The target was a diguanylate cyclase from Electrothrix, possibly just one domain of it. The site was a largely helical surface with adjoining loops. All structures and binding effects here were computed, and none was tested experimentally.

Target: MTGLYNRRHMEASFYREISRAQRHDVPLGVIMIDIDHFNVFNDTYGHDLGDKVLREIGAFVQGNIRDEDIACRYGGEEIIIILPGASLQNTHRRAEQLRIGIEGLAVDMYDEEHTVTASLGVALFPEHGGSIKEVIRAADCALYKAKNNGRNRVVIAEKALSVCCKDEDEDVS

Starting 70-residue minibinder: NSSSGFGYTMTLKGMRAWIKAILQDEEHALYPQAAARMREVRRRAGERNPREAFERIMRILKEARREASQ

In silico complex, binder last:
Amino acid sequence: MTGLYNRRHMEASFYREISRAQRHDVPLGVIMIDIDHFNVFNDTYGHDLGDKVLREIGAFVQGNIRDEDIACRYGGEEIIIILPGASLQNTHRRAEQLRIGIEGLAVDMYDEEHTVTASLGVALFPEHGGSIKEVIRAADCALYKAKNNGRNRVVIAEKALSVCCKDEDEDVS
Amino acid sequence: NSSSGFGYTMTLKGMRAWIKAILQDEEHALYPQAAARMREVRRRAGERNPREAFERIMRILKEARREASQ
């Protein structure tokens, strides 16, 4: 596996961390990560190599977060990271460091080195949403924009609720 | 040849880019107690040995993580 927690563990942890953040009046940073062109990568090189890529990204992420931070597989190719107490600026910096590190990974295959990139969306509790669902949606919207703006980049979520930062301006990616 | 102790391997170009990004963020270090050690790596760092600098940074982060959890 990737060494990352599963989605069920993430949801339980996220609820606990929101409650703690509210009590202490501190934010939670959220980073949503998606591997660029991963289905094409799997189609080209096979799922065994794709699984290796996921394991190496997971190991890299685990080595680059604090013990109180949470990193989980959110879907097949998506990783979510929760950063208790992180400001928006620090969350963005961490996402950019992860982006650079992921691009720097060397995935060996048949005597060739391959690289992958990732797109990342950043959101902050409570600025971008008052619930787990709202903040994750905001990060996912930002991730969608990162992909549409050329991939291999970090996008910060738009201001919550007063801006049309929704998945569906009736467009589907 | 790489970073087998970490569960992943990085290209030399990737190590240089990541090292630069981490060391530029010394004022926002993930573990404040690691800041002085990161400044020392920055003082000694440069083009000479990116693998050695990478491993030192990762060791600093691991040690700071352990200290923070005590």

Initially, binder Tyr8 and Trp18 lay against target Phe60, while binder Thr9 and Thr11 formed backbone hydrogen bonds with target Ala106 and Gly104. Binder Asp25 and Arg65 made salt bridges to target Arg93 and Asp67. Each variant was compared with the reference, the best design so far.

With Trp18Glu and Arg65Ile, the binder was predicted to bind much less readily. No reliable pose emerged. Trp18 had covered target Phe60 and Gly101, a poor place for a charge, and isoleucine could not reproduce Arg65's salt bridge or hydrogen bonds to the target backbone. Either might explain it.

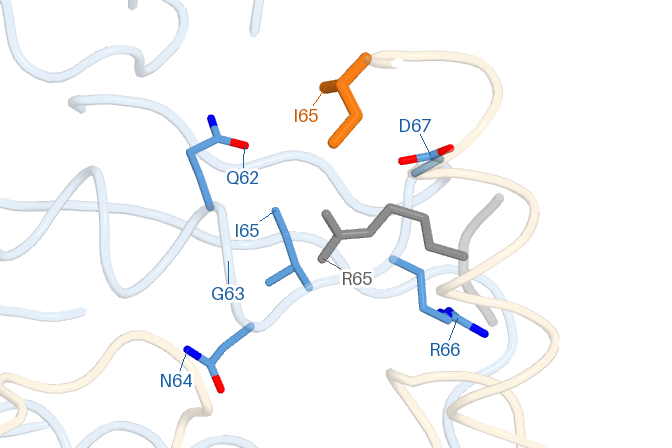
Arg65Ile overlaid on the earlier pose near target Gly63, Ile65 and Asp67, with the old side chain gray, the new orange and target residues blue. These views use one predicted model apiece and draw its polar contacts as dashes; the discussion ignores those that don't recur across predictions.

In the Tyr8Ile and Trp18Phe variant, the modelled interaction was greatly weakened. Phe18 kept tryptophan's contacts, but Ile8 left target Ala59 and Phe60 for Glu56 and Val107, retaining Leu105. New contacts from binder Phe6 apparently did not compensate.

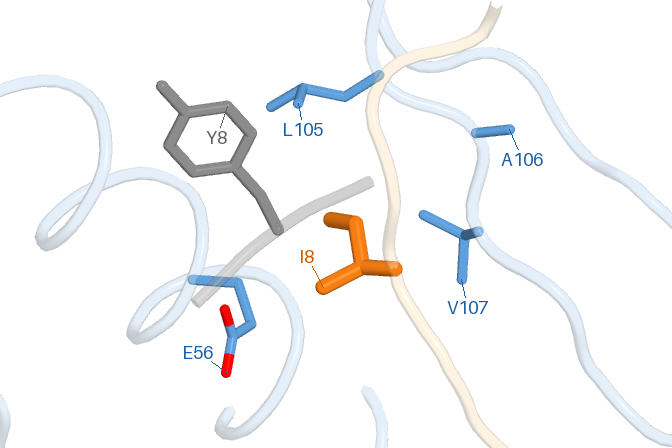
Tyr8Ile near target Glu56, Leu105 and Val107, with the old binder overlaid on the new pose.

Tyr8Asp with Arg65Gln severely compromised predicted affinity. The binder could not be placed with confidence. Aspartate plausibly suited Tyr8's nonpolar surroundings poorly, and glutamine lacked the charge to pair with target Asp67.

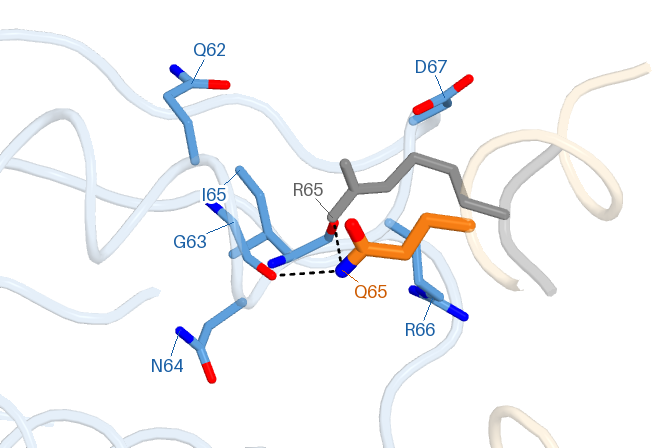
Arg65Gln near target Gly63, Ile65 and Asp67.

The expected effect of Tyr8Leu and Asp25Tyr on affinity was strongly detrimental. Again the pose was uncertain. The pair removed both the ring against target Phe60 and the carboxylate that engaged target Arg93 and Gln97, so their effects could not be separated.

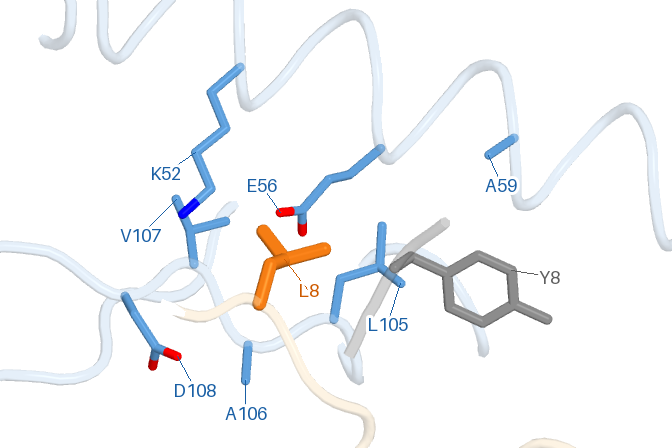
Tyr8Leu overlaid on the earlier pose near target Glu56, Ala59 and Leu105.

The Met58Gln and Lys62Arg variant was predicted to bind more tightly than the reference. Met58 had rested against target Gly63, whereas Gln58 hydrogen-bonded to target Asn64, suggesting that an amide suited this polar spot. Neither residue at binder position 62 made lasting contact, though an indirect contribution remained possible. Both substitutions were carried forward.

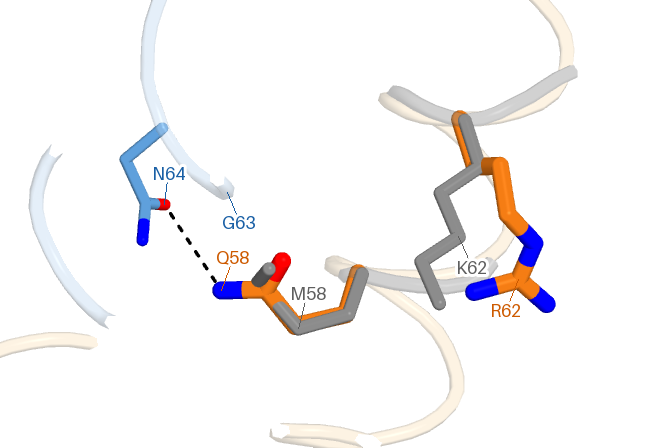
Met58Gln and Lys62Arg with target Gly63 and Asn64.

Given Tyr8Ile and Ala17Arg, the binder was expected to bind far less readily. Ala17 had only grazed target Ile100, and Arg17 gained a salt bridge to target Glu103. However, the pose shifted and Ile8 again missed target Ala59 and Phe60, which probably mattered more.

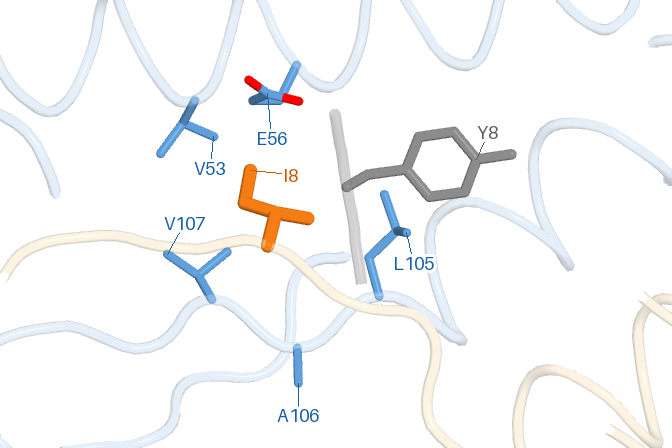
Tyr8Ile near target Glu56, Leu105 and Val107, with the old binder overlaid on the new pose.

In the Ile22Leu and Leu30Ile variant, the computed interaction was strengthened. Leu22 eased away from target Gln97, and Ile30 kept target Asn64 and Arg94 while releasing Ile65 and Arg66. Binder Asp25 lost its hydrogen bond to Gln97, but binder Ala21 gained contact with target Ile100, and binder His28 with target Gln89 and Arg93. The reshaped side chains may have let their neighbors settle better. This became the reference.

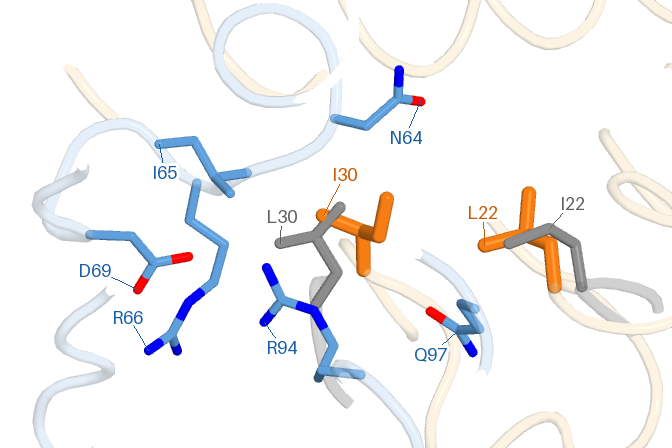
Leu30Ile and Ile22Leu near target Asn64, Arg66, Arg94 and Gln97.

Gly5Ser with Asp25Gly compromised predicted affinity. Binder position 5 stayed off the target, and Gly25, like Asp25 by then, merely brushed target Arg93. Binder His28, however, lost its contacts with target Gln89 and Arg93 and its backbone hydrogen bond to Gln97, perhaps because glycine loosened its loop.

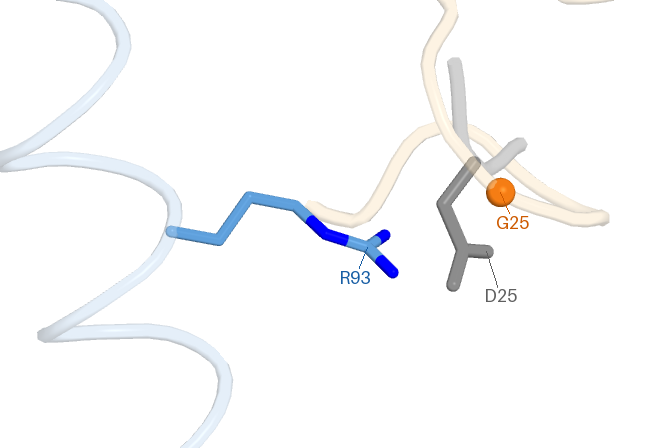
Asp25Gly beside target Arg93.

For Gly5Ser and Tyr8Ile, the modelled effect on affinity was very detrimental. Ser5 just reached target Asp108, while Ile8 once more gave up target Ala59 and Phe60 and the pose moved. The repetition suggested that a short, branched side chain could not span the surface tyrosine had covered.

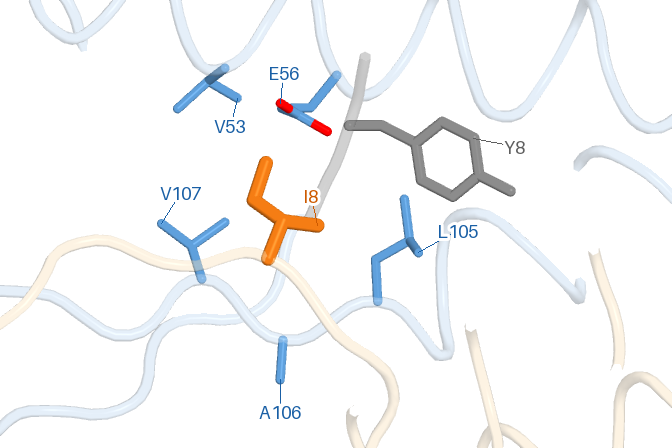
Tyr8Ile near target Glu56, Leu105 and Val107, with the old binder overlaid on the new pose.

The Ala17Arg and Asp25Gly variant was predicted to bind much less tightly than the reference. It gave no dependable pose. The original residues had only skimmed target Ile100 and Arg93, so lost direct contacts offered little explanation.

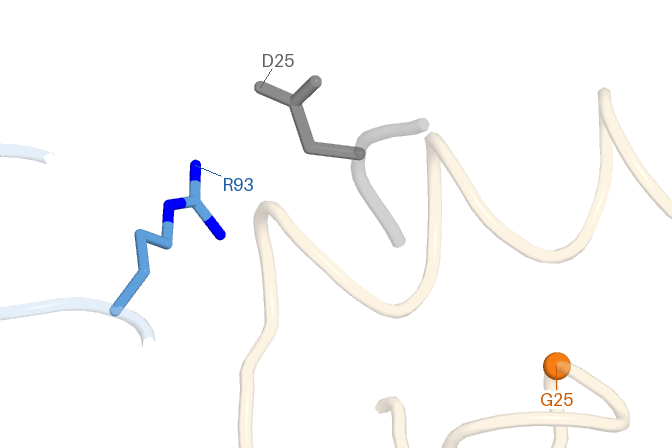
Asp25Gly overlaid on the earlier pose beside target Arg93.

Carrying Gly5Ser and Trp18Phe, the binder was predicted to bind less readily. Ser5 made no persistent contact. Phe18 kept tryptophan's current partners, target Phe60 and Asn64, and added Gln97 and Gly101, but binder His28 lost target Gln89 and Gln97. The smaller ring may have seated the binder differently.

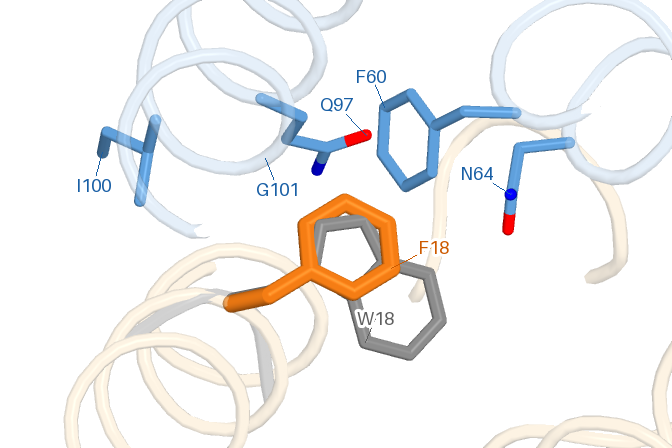
Trp18Phe among target Phe60, Asn64, Gln97 and Gly101.

In the Asn1Phe and Arg65Tyr variant, the modelled interaction was weakened. Binder position 1 remained uninvolved. Arg65 had leaned on target Asp67, whereas Tyr65 lay along target Asn64, Ile65 and Arg66 and hydrogen-bonded to Arg94. That apparently failed to offset losing a positive charge near Asp67 and several binder His28 contacts.

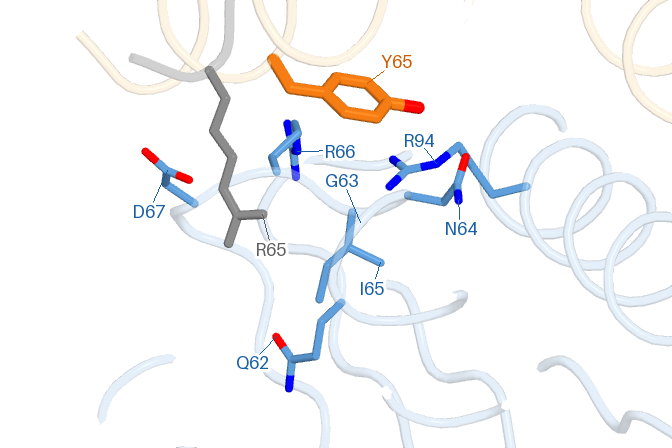
Arg65Tyr near target Asn64, Arg66, Asp67 and Arg94.

His28Gln with Tyr31Asp sharply compromised expected affinity. His28 had engaged target Gln89, Asn90, Arg93 and Gln97, while Tyr31 had lain against target Arg66 and hydrogen-bonded to Asp67's backbone. Neither replacement held any contact, and binder Ile30 and Arg65 also lost theirs. The rings probably helped anchor this loop, and aspartate may have been repelled by target Asp67 and Glu68.

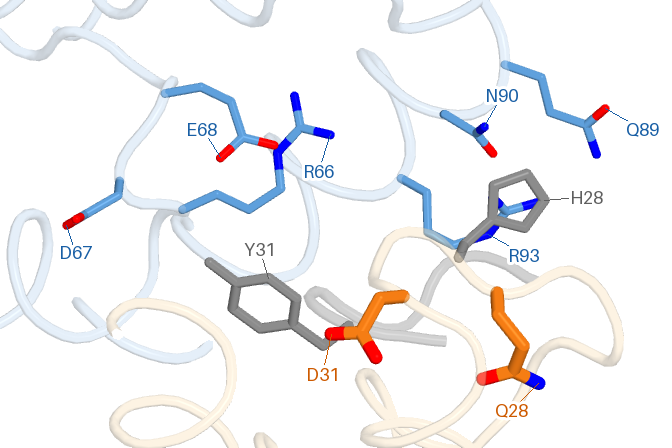
His28Gln and Tyr31Asp with target Arg66, Asp67, Gln89, Asn90 and Arg93.

The computed effect of Ala17Met and Leu61Phe on affinity was highly detrimental. Like their predecessors, the larger residues only grazed target Ile100 and Asn64, respectively. Binder Met10 lost target Leu105 and His28 lost target Gln89 and Gln97, hinting that added bulk disturbed the fit indirectly.

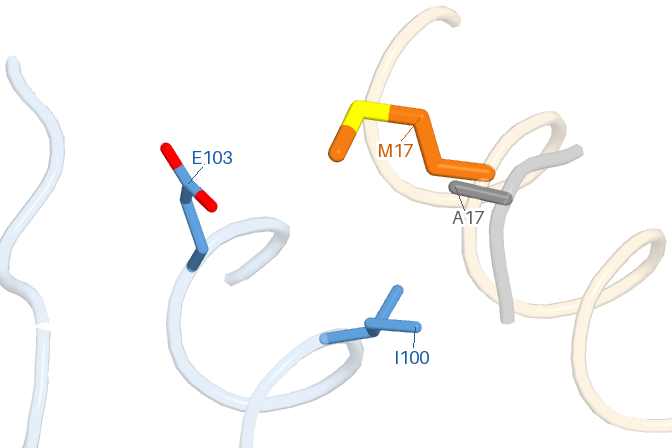
Ala17Met near target Ile100 and Glu103.

The Trp18Phe and Gln24Glu variant was expected to bind far less tightly than the reference. Phe18 again added target Gln97 and Gly101, and binder position 24 stayed clear of the target. Despite new hydrogen bonds from binder Tyr8 and Thr9, Met10 lost target Leu105 and His28 lost target Gln89 and Gln97. The contacts did not fully explain the size of the drop.

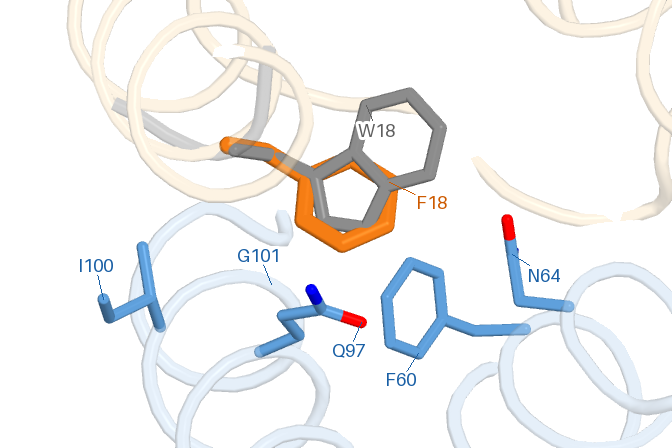
Trp18Phe among target Phe60, Asn64, Gln97 and Gly101.

With Gly7Arg and Gln24Ile, the modelled binder bound less readily. Arg7, like glycine, hardly met target Glu56 and Ala59, and Ile24 found no partner. Binder Leu23 gained target Arg93 and Arg94, but Ala21 lost target Ile100 and His28 lost target Gln89 and Gln97, seemingly a poor exchange.

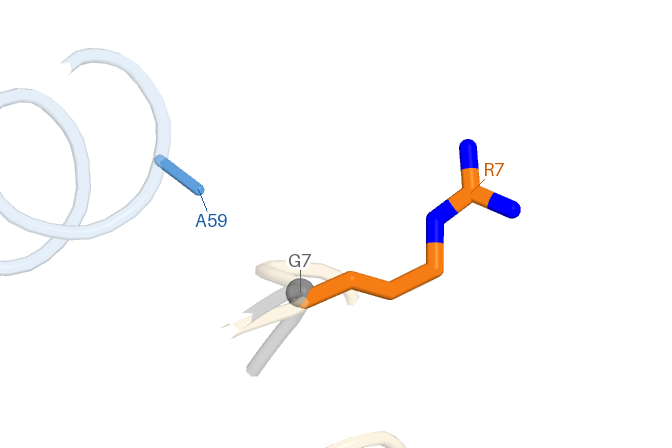
Gly7Arg beside target Ala59.

In the Thr9Ile and Thr11His variant, the predicted interaction was greatly weakened. The backbone hydrogen bonds to target Ala106 and Gly104 survived, and His11 added another to Gly104. Binder His28 lost target Gln89, but the contacts otherwise left the decline unexplained.

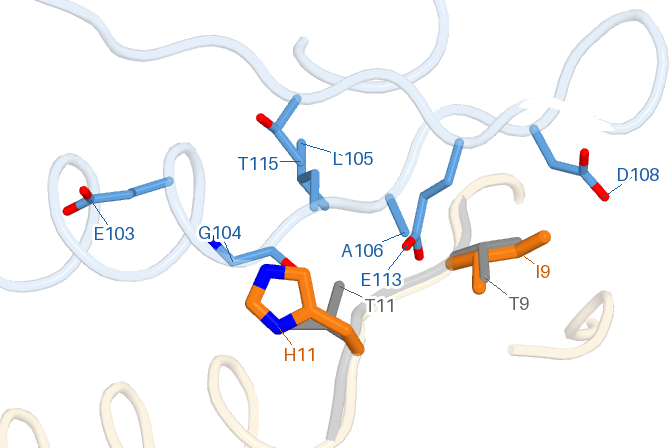
Thr11His and Thr9Ile near target Gly104 and Ala106.

The best design overall combined Ile22Leu, Leu30Ile, Met58Gln and Lys62Arg. It had a confidently modelled interface and was predicted to bind far better than the start.

Final sequence: NSSSGFGYTMTLKGMRAWIKALLQDEEHAIYPQAAARMREVRRRAGERNPREAFERIQRILREARREASQ

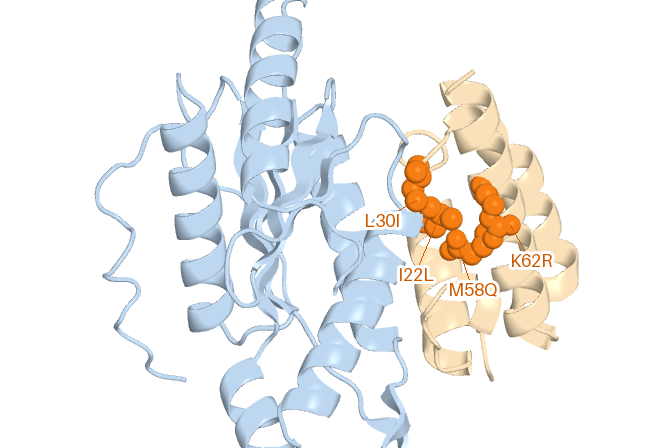
The final complex, with the target pale blue, the binder pale orange and side chains differing from the start as orange spheres.

Since substitutions always came in pairs, individual preferences remained inferences. The predictions favored large aromatics, binder Tyr8 and Trp18, over target Phe60, with Met10 against target Leu105 and threonines at 9 and 11 pairing with the target backbone. Along the polar side, they favored binder His28 against target Gln89, Asn90 and Arg93, a branched Ile30 by target Asn64 and Arg94, and Tyr31 on target Arg66. Binder Gln58 supplied an amide for target Asn64, and Arg65 a positive charge near target Asp67.

The predictions argued against shrinking those aromatics or making them acidic, enlarging binder Ala17, putting glycine at binder position 25, or accepting extra contacts that came with His28 slipping off the target.